Interviewer: What is the target, and where does the binder sit?

Designer: It is an antitoxin VbhA domain-containing protein from Actinomycetes, possibly just one domain of it. The binder, a nanobody, lays its three CDR loops against a mostly helical surface. All structures and binding effects here are computed, not measured.

Interviewer: The target sequence is: MTDPMTTRFDIEQRWPELFDGLTETQRWSVAQSLAAAWHEGWEPNRADVANLTEYAGGRIDHAEYIRRSDASSKGTRGSAR

The starting nanobody, our first working design, is: QVQLVETGGGLVQPGGSLRLSCTASGFTFAVSDMNWVRQAPGKGLEWLSGIDFINDESYYADSVKGRFTISRDNAKNTLYLQMNSLQPDDTAVYFCAKARAFLFRSGHADGLDIWGQGTQVTVSS

Here is the predicted structure of the unmutated complex.
């Protein structure tokens, strides 16, 4: 049995406070995006989840969401050019 | 098997219209960020339009804004690009592509990991 299939993908359990204030539909949409990213090799981290939940909940617009995503990618993952 | 297949390309006169379709299989289309990209003869890739999953919002490059409309039908796993007021400079191979999750950056072809084979659009008198 391969590990990715049996490992619980429980981002909501890991950082439940980040989902506060989201509607049921918003929570579902965020969960689907996070699951897709995890299957694509994304390394779960709080900053990315917070960025996504704020975008989904309408606290930031699309441009700010993209700006934060770019900054997070450069600042914490050690991207080389 | 993951696949994107574009159809609807062809020859059209200047000022004409075409609708491109892109049928997806092998991944969950409904929760994916989808994009249209083109490559004109002898040129690089040009991102045209994207539609994000989270807010179901559409984004456009300035070169096509107002003329092209992206849409999707999740029941059919199909992405569309309605192209109006076509000009000779729109001649290109048109690709649909799926973004990697969390790569919602409009205007970035670098974040697209699954591509179709493309469909030729030729705008000529």
């Amino acid at each position: 049995m391969t590990d990715p299939m049996t490992t619980r993908f429980d981002i909501e359990q890991r950082w439940p406070e980040l989902f506060d204030g989201l509607t049921e539909t918003q929570r579902w949409s965020v969960a689907q995006s996070l699951a897709a990213a995890w299957h694509e090799g994304w390394e779960p981290n709080r900053a990315d989840v917070a960025n996504l939940t704020e975008y989904a909940g309408g606290r930031i617009d699309h441009a700010e969401y993209i700006r934060r995503s770019d900054a997070s990618s450069k600042g914490t993952r050690g991207s080389a050019r | 098997q993951v696949q994107l297949v574009e159809t609807g390309g062809g020859l059209v006169q200047p000022g004409g219209s075409l609708r491109l379709s892109c049928t997806a299989s092998g991944f969950t289309f409904a929760v994916s960020d989808m994009n249209w990209v083109r490559q004109a003869p002898g040129k690089g890739l040009e991102w045209l339009s994207g539609i994000d999953f989270i807010n179901d919002e559409s984004y456009y490059a300035d070169s096509v804004k107002g003329r092209f409309t992206i849409s999707r039908d999740n029941a059919k796993n199909t992405l569309y690009l309605q192209m109006n007021s076509l000009q000779p400079d729109d001649t290109a191979v048109y690709f649909c592509a799926k973004a990697r999750a969390f790569l919602f950056r409009s205007g970035h072809a670098d974040g697209l990991d699954i591509w179709g084979q493309g469909t030729q659009v030729t705008v000529s008198s």

Numbering runs sequentially along each chain, not by an antibody scheme. Is Val31→Ala/Asp56→Gly in the binder a good or bad idea for binding?

Designer: A bad idea; predicted binding drops. Val31 in CDR1 rests against target Gln32, while Asp56 has no steady partner. The mutant cannot be placed reliably, and neither mutation can be singled out.

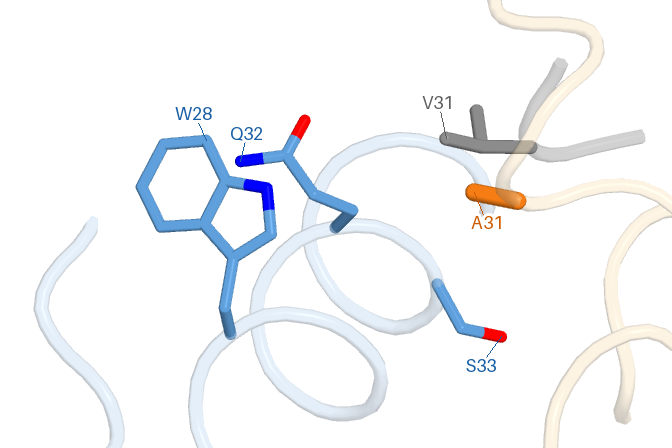
Val31→Ala, with the old side chain gray, the new one orange, and target Trp28, Gln32 and Ser33 blue. Only one of the repeated predictions is pictured each time, with dashes for its possible hydrogen bonds; the text goes by what most predictions agree on, which may be fewer bonds.

Interviewer: Does Arg105→Tyr make the binder stickier?

Designer: No, it is predicted to be about equally sticky. Arg105 in CDR3 forms a salt bridge with target Asp70, whereas tyrosine only grazes that helix. The bridge seems dispensable, though the working design keeps it.

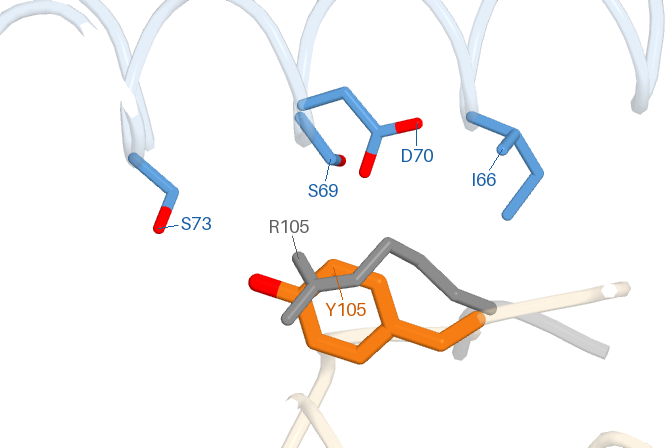
Arg105→Tyr beside target Ile66, Ser69, Asp70 and Ser73.

Interviewer: How would you characterise Tyr59→Asn?

Designer: Unchanged binding, as modelled. Tyr59 in CDR2 hydrogen-bonds to target Tyr55 and leans on target His62. Asparagine both touches and hydrogen-bonds to that histidine, so one bond may replace another.

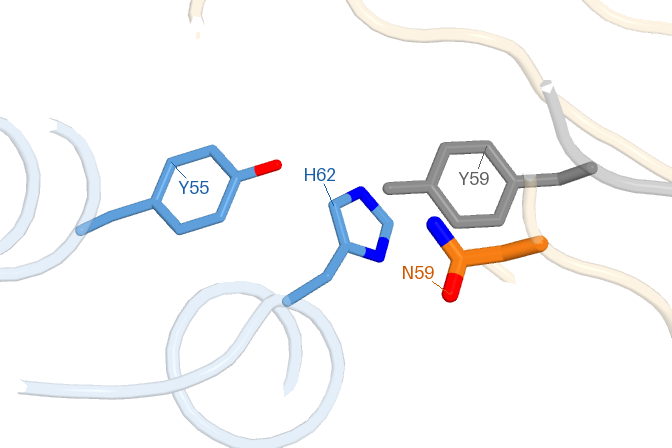
Tyr59→Asn with target Tyr55 and His62.

Interviewer: What affinity change is expected for Phe53→Val/Phe102→Val/Phe104→Leu?

Designer: A predicted decrease. Phe53 covers target Trp28, Ser29 and Gln32; Phe102 meets target Leu34, Ala37, Trp42 and Leu52; Phe104 lies against target Tyr65 and Ile66. Smaller side chains probably fill these surfaces less well, but no dependable complex emerges to show which loss matters.

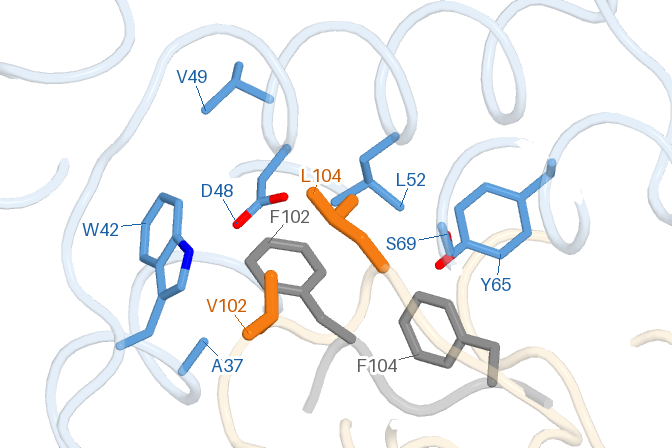
Phe102→Val/Phe104→Leu near target Ala37, Trp42, Leu52 and Tyr65.

Interviewer: Arg100→Ser: good idea or bad?

Designer: Neither, really. Predicted binding holds steady. Arginine brushes target Glu40, while serine hydrogen-bonds to it. Binder Phe102 loses target Leu34 and Leu52 as binder Phe104 gains target Ser33, Leu34 and Ala37, so the changes may cancel.

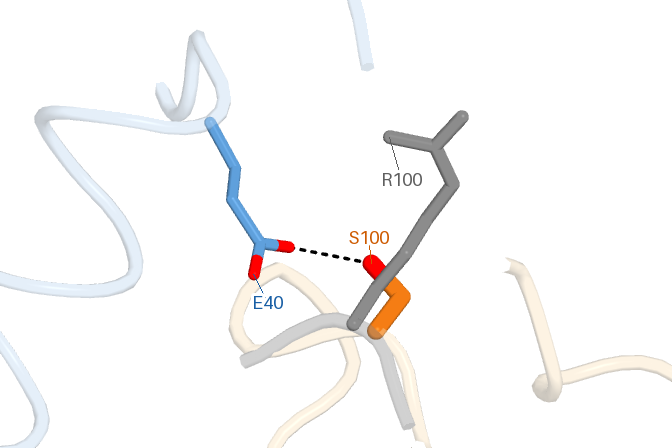
Arg100→Ser with target Glu40.

Interviewer: Is the binder stickier with Phe104→Val?

Designer: No, about the same in the prediction. The ring's packing against target Tyr65 and Ile66 gives way to a faint touch on target Ser73, and binder Ala101 loses target Ala36. This ring appears replaceable.

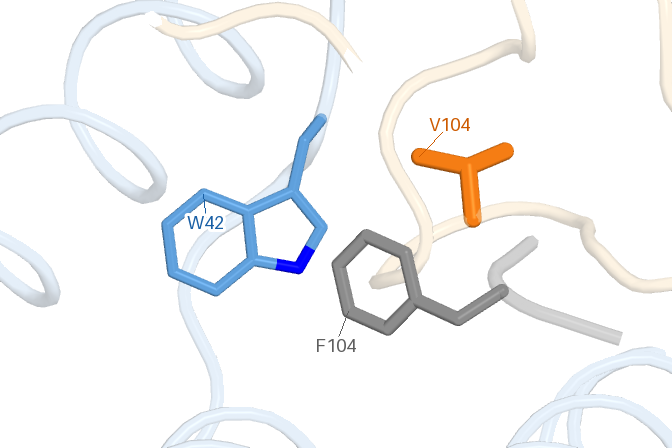
Phe104→Val with target Trp42, the old binder overlaid on the new pose.

Interviewer: Characterise the outcome of Val31→Leu/Tyr59→Asn/Phe102→Tyr.

Designer: Impaired binding is predicted, with no trustworthy pose. Tyr59→Asn is neutral alone, which casts suspicion on the others. A hydroxyl may suit Phe102's greasy surroundings poorly, or leucine may crowd target Gln32.

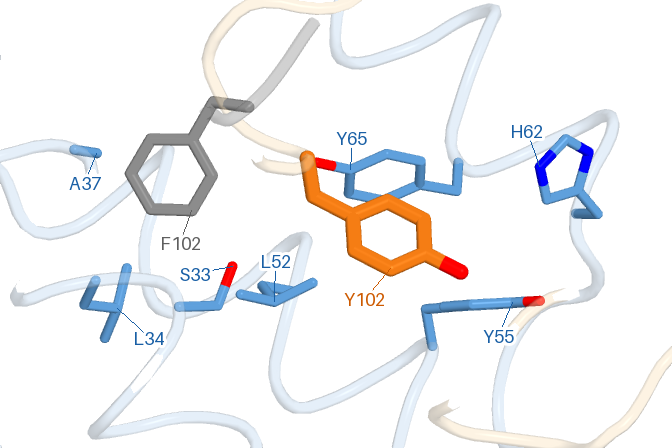
Phe102→Tyr among target Leu34, Ala37, Leu52 and Tyr55.

Interviewer: What should Ala101→Ser/Arg105→Asp do to affinity?

Designer: Nothing to speak of, by the prediction. Serine keeps alanine's packing against target Ala36 and Ala37 and its backbone hydrogen bond to target Glu40, adding another bond there. Aspartate replaces the salt bridge to target Asp70 with like charges. These effects may offset, or both be small.

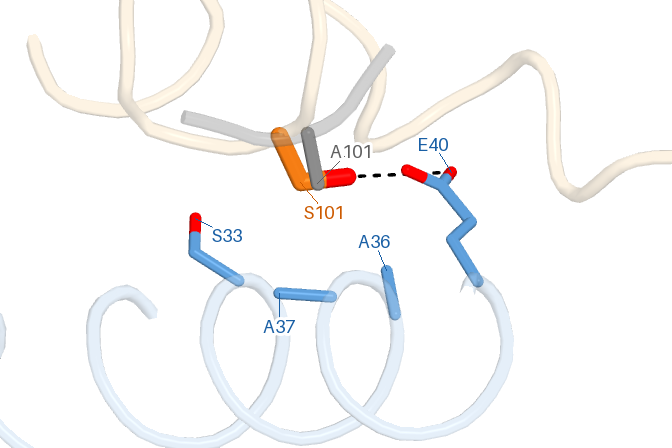
Ala101→Ser beside target Ser33, Ala36, Ala37 and Glu40.

Interviewer: Is Asp52→Arg/Lys98→Arg a good or bad idea?

Designer: Bad; computed binding falls. Asp52 hydrogen-bonds to target Tyr55, and Lys98 pairs with target Glu40. The mutant's placement is uncertain. A bulky charge reversal at 52 looks more disruptive than the conservative swap at 98, but neither is isolated.

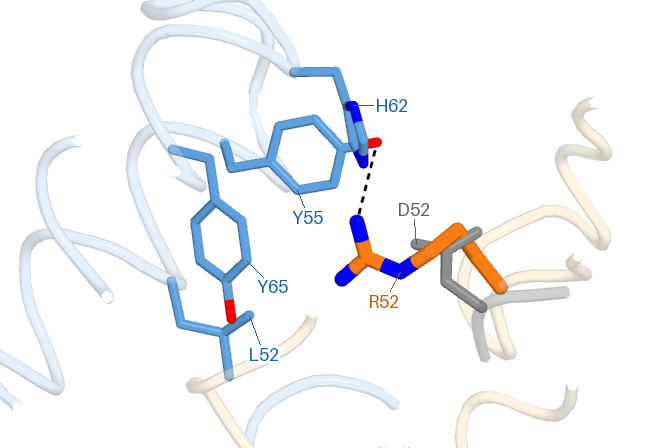
Asp52→Arg near target Leu52, Tyr55, His62 and Tyr65.

Interviewer: Does Val31→Thr/Phe104→Gly/Ser106→Phe make it stickier?

Designer: No, modelled stickiness is similar. Threonine trades packing on target Gln32 for a glancing contact with target Trp28, and glycine merely skims target Ser69. Position 106 loses its slight touch on target His62. Even removing the side chain at 104 is tolerated here.

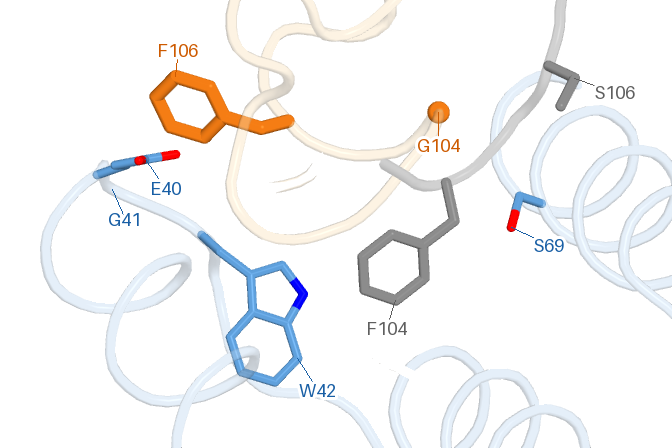
Phe104→Gly/Ser106→Phe with target Glu40, Gly41, Trp42 and Ser69, the old binder overlaid on the new pose.

Interviewer: How does binding fare with Ile54→Asn/Lys98→Arg?

Designer: It is predicted to be severely impaired. Ile54 in CDR2 nestles among target Ser29, Val30, Leu52, Tyr55 and Ala56, and the mutant finds no convincing arrangement. Polar asparagine plausibly suits this largely hydrophobic patch badly, though Lys98→Arg, present in both this loss and an earlier one, may contribute. The working design is still the starting one.

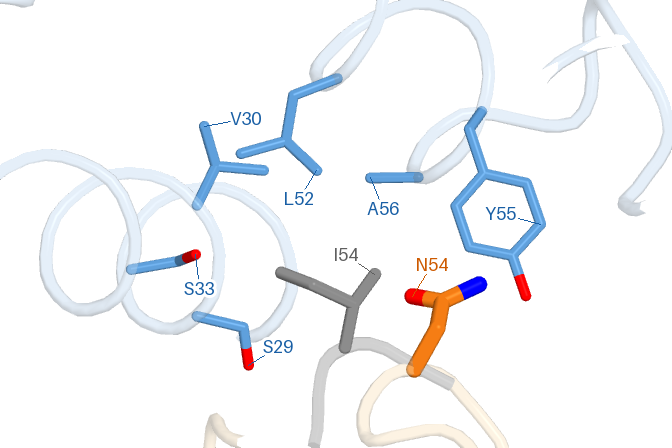
Ile54→Asn among target Ser29, Val30, Leu52, Tyr55 and Ala56.

Interviewer: What is the expected affinity change for Glu57→Tyr/Phe104→His?

Designer: A predicted increase, and this becomes the working design. Glu57 hardly reaches target Tyr55, whereas tyrosine settles against target His62. Histidine gives up Phe104's packing and just grazes target Asp70. Since other replacements at 104 are tolerated without gain, the new ring contact at 57 is a plausible but unproven cause.

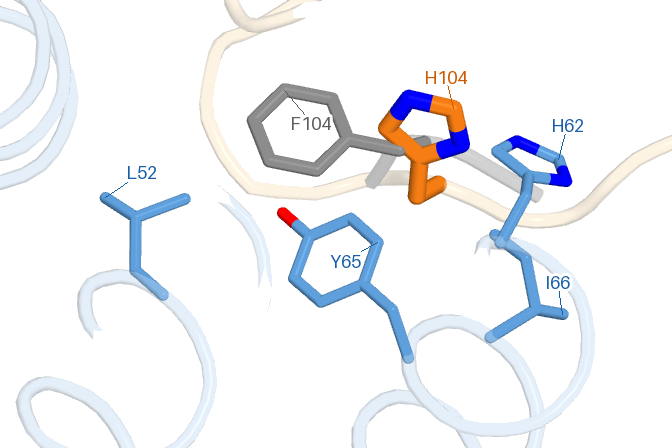
Phe104→His with target Leu52, His62, Tyr65 and Ile66.

Interviewer: Asp52→Pro: good or bad for binding?

Designer: Bad; predicted binding drops sharply, leaving no reliable pose. Asp52 both touches and hydrogen-bonds to target Tyr55. Proline's side chain cannot make that bond, and its rigid ring may distort CDR2.

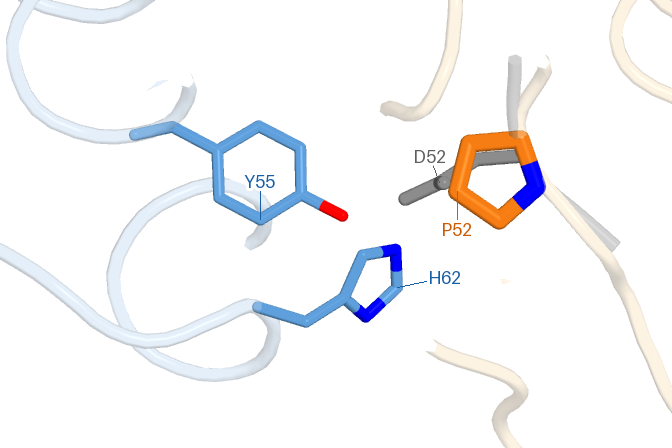
Asp52→Pro beside target Tyr55 and His62.

Interviewer: Does Val31→Trp/Tyr57→Gln give a stickier binder?

Designer: No, less sticky, as computed. Tryptophan keeps target Gln32 and adds target Trp28, and binder Tyr59 gains a hydrogen bond to target Tyr55. But glutamine loses the packing against target His62 and only brushes that tyrosine, which fits a useful role for the ring at 57.

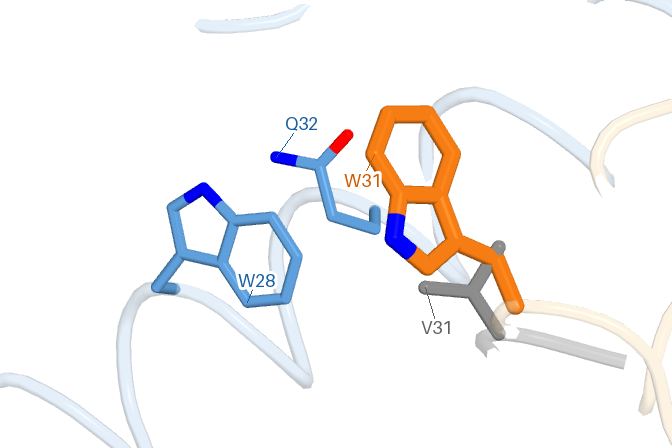
Val31→Trp with target Trp28 and Gln32.

Interviewer: Characterise binding for Phe53→Leu/Tyr59→Phe.

Designer: Greatly impaired, in the prediction. In the working design, Phe53 lies against target Trp28 and Ser29, and Tyr59 against target His62. One loses its ring and the other its hydroxyl; without a credible mutant structure, either could be responsible.

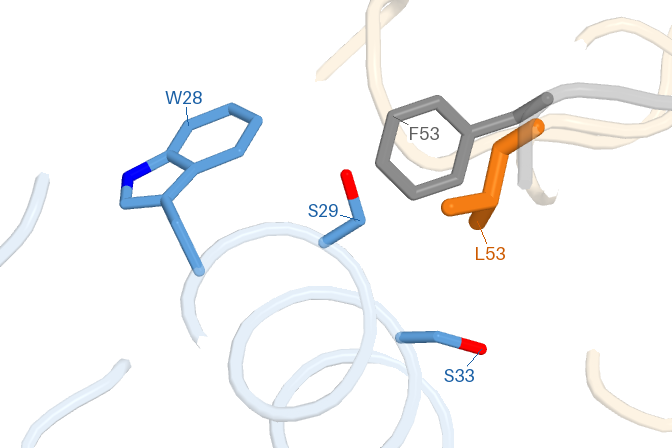
Phe53→Leu near target Trp28, Ser29 and Ser33.

Interviewer: What change in affinity is expected from Asn55→Leu?

Designer: A computed decrease. Binder Asn55 hydrogen-bonds to both the backbone and side chain of target Tyr55. Leucine retains only the packing, and binder Phe53 loses target Trp28. This position apparently needs a polar group.

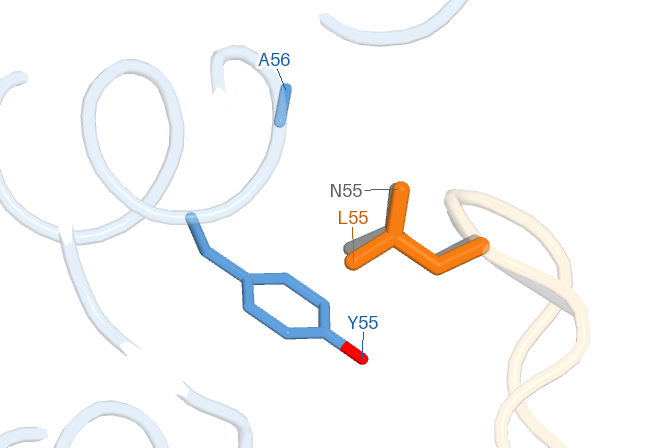
Asn55→Leu beside target Tyr55 and Ala56.

Interviewer: Ala30→Ser/Val31→Ala/Leu103→Phe: good idea or bad?

Designer: Good; predicted affinity rises, and all three join the working design. Ser30 newly brushes target Trp28 and Ser29, Ala31 keeps target Gln32, and position 103 still has no steady partner. Binder Thr28 takes over target Trp28 from binder Phe53. Meanwhile, binder Ile54 loses target Ser29, and binder Asn55 drops a hydrogen bond to target Tyr55. These mixed changes don't clearly explain the gain.

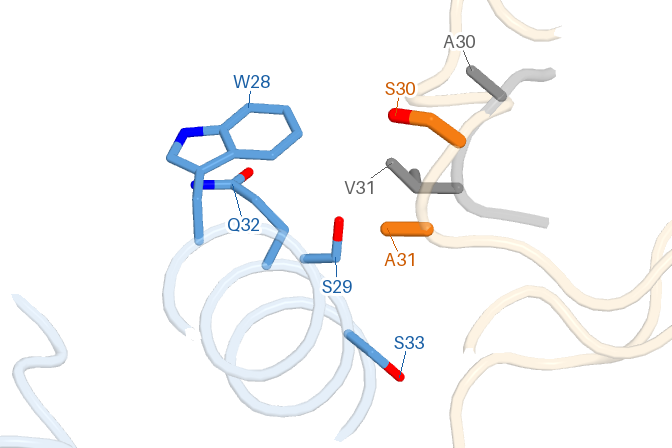
Ala30→Ser/Val31→Ala with target Trp28, Ser29, Gln32 and Ser33.

Interviewer: Does Ile54→Val make the binder stickier?

Designer: Yes, it is predicted to be stickier, and is kept. Isoleucine touches target Leu52, Tyr55, Ala56 and Tyr65; of those, valine retains Tyr55 and Ala56. The pose shifts, bringing binder Phe53 onto target Val30 and letting binder Tyr59 hydrogen-bond to target His62. A shorter, still hydrophobic side chain may let its neighbours seat better.

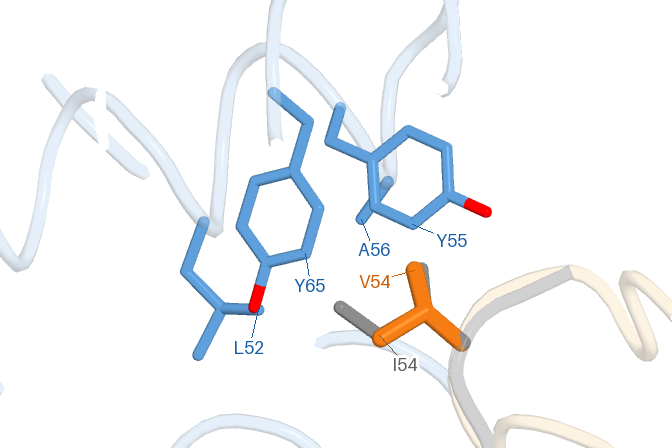
Ile54→Val among target Leu52, Tyr55, Ala56 and Tyr65.

Interviewer: Which design is best overall?

Designer: The one carrying Ala30→Ser/Val31→Ala/Ile54→Val/Glu57→Tyr/Leu103→Phe/Phe104→His. It is predicted to bind far better than the start, with a confidently modelled interface. Its sequence is: QVQLVETGGGLVQPGGSLRLSCTASGFTFSASDMNWVRQAPGKGLEWLSGIDFVNDYSYYADSVKGRFTISRDNAKNTLYLQMNSLQPDDTAVYFCAKARAFFHRSGHADGLDIWGQGTQVTVSS

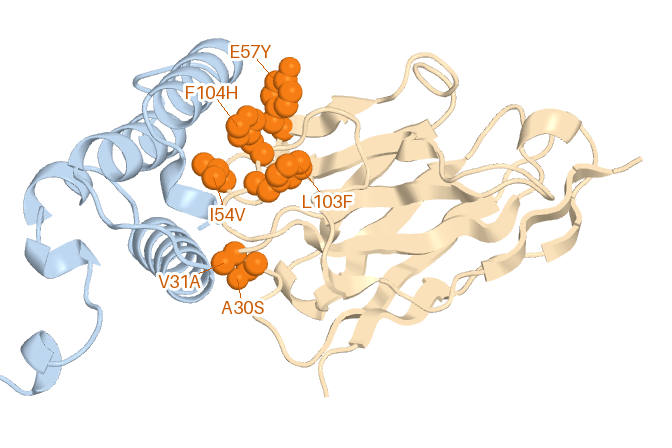
The final complex, with the target pale blue, the binder pale orange, and side chains that differ from the start as orange spheres.

Interviewer: What does this target want from a binder?

Designer: The predictions favor a CDR2 built around target Tyr55 and His62. Binder Asp52 and Asn55 hydrogen-bond to the former, with small, hydrophobic Val54 alongside, while binder Tyr57 and Tyr59 press on the latter. Aromatic Phe53 covers target Ser29, Val30 and Ser33, and compact Thr28 and Ala31 in CDR1 meet the same helix.

In CDR3, the favored design keeps a small residue at 101, its backbone bonded to target Glu40, and Phe102 against target Ala37, Trp42 and Asp48. Binder His104 ends up hydrogen-bonded to target Asp70, but positions 104 and 105 are forgiving.

The predictions argue against proline at binder position 52 and leucine at 55. Less certainly, because those mutations come in combinations, they also disfavor arginine at 52 or 98, asparagine at 54, and replacing the phenylalanines at 53 and 102.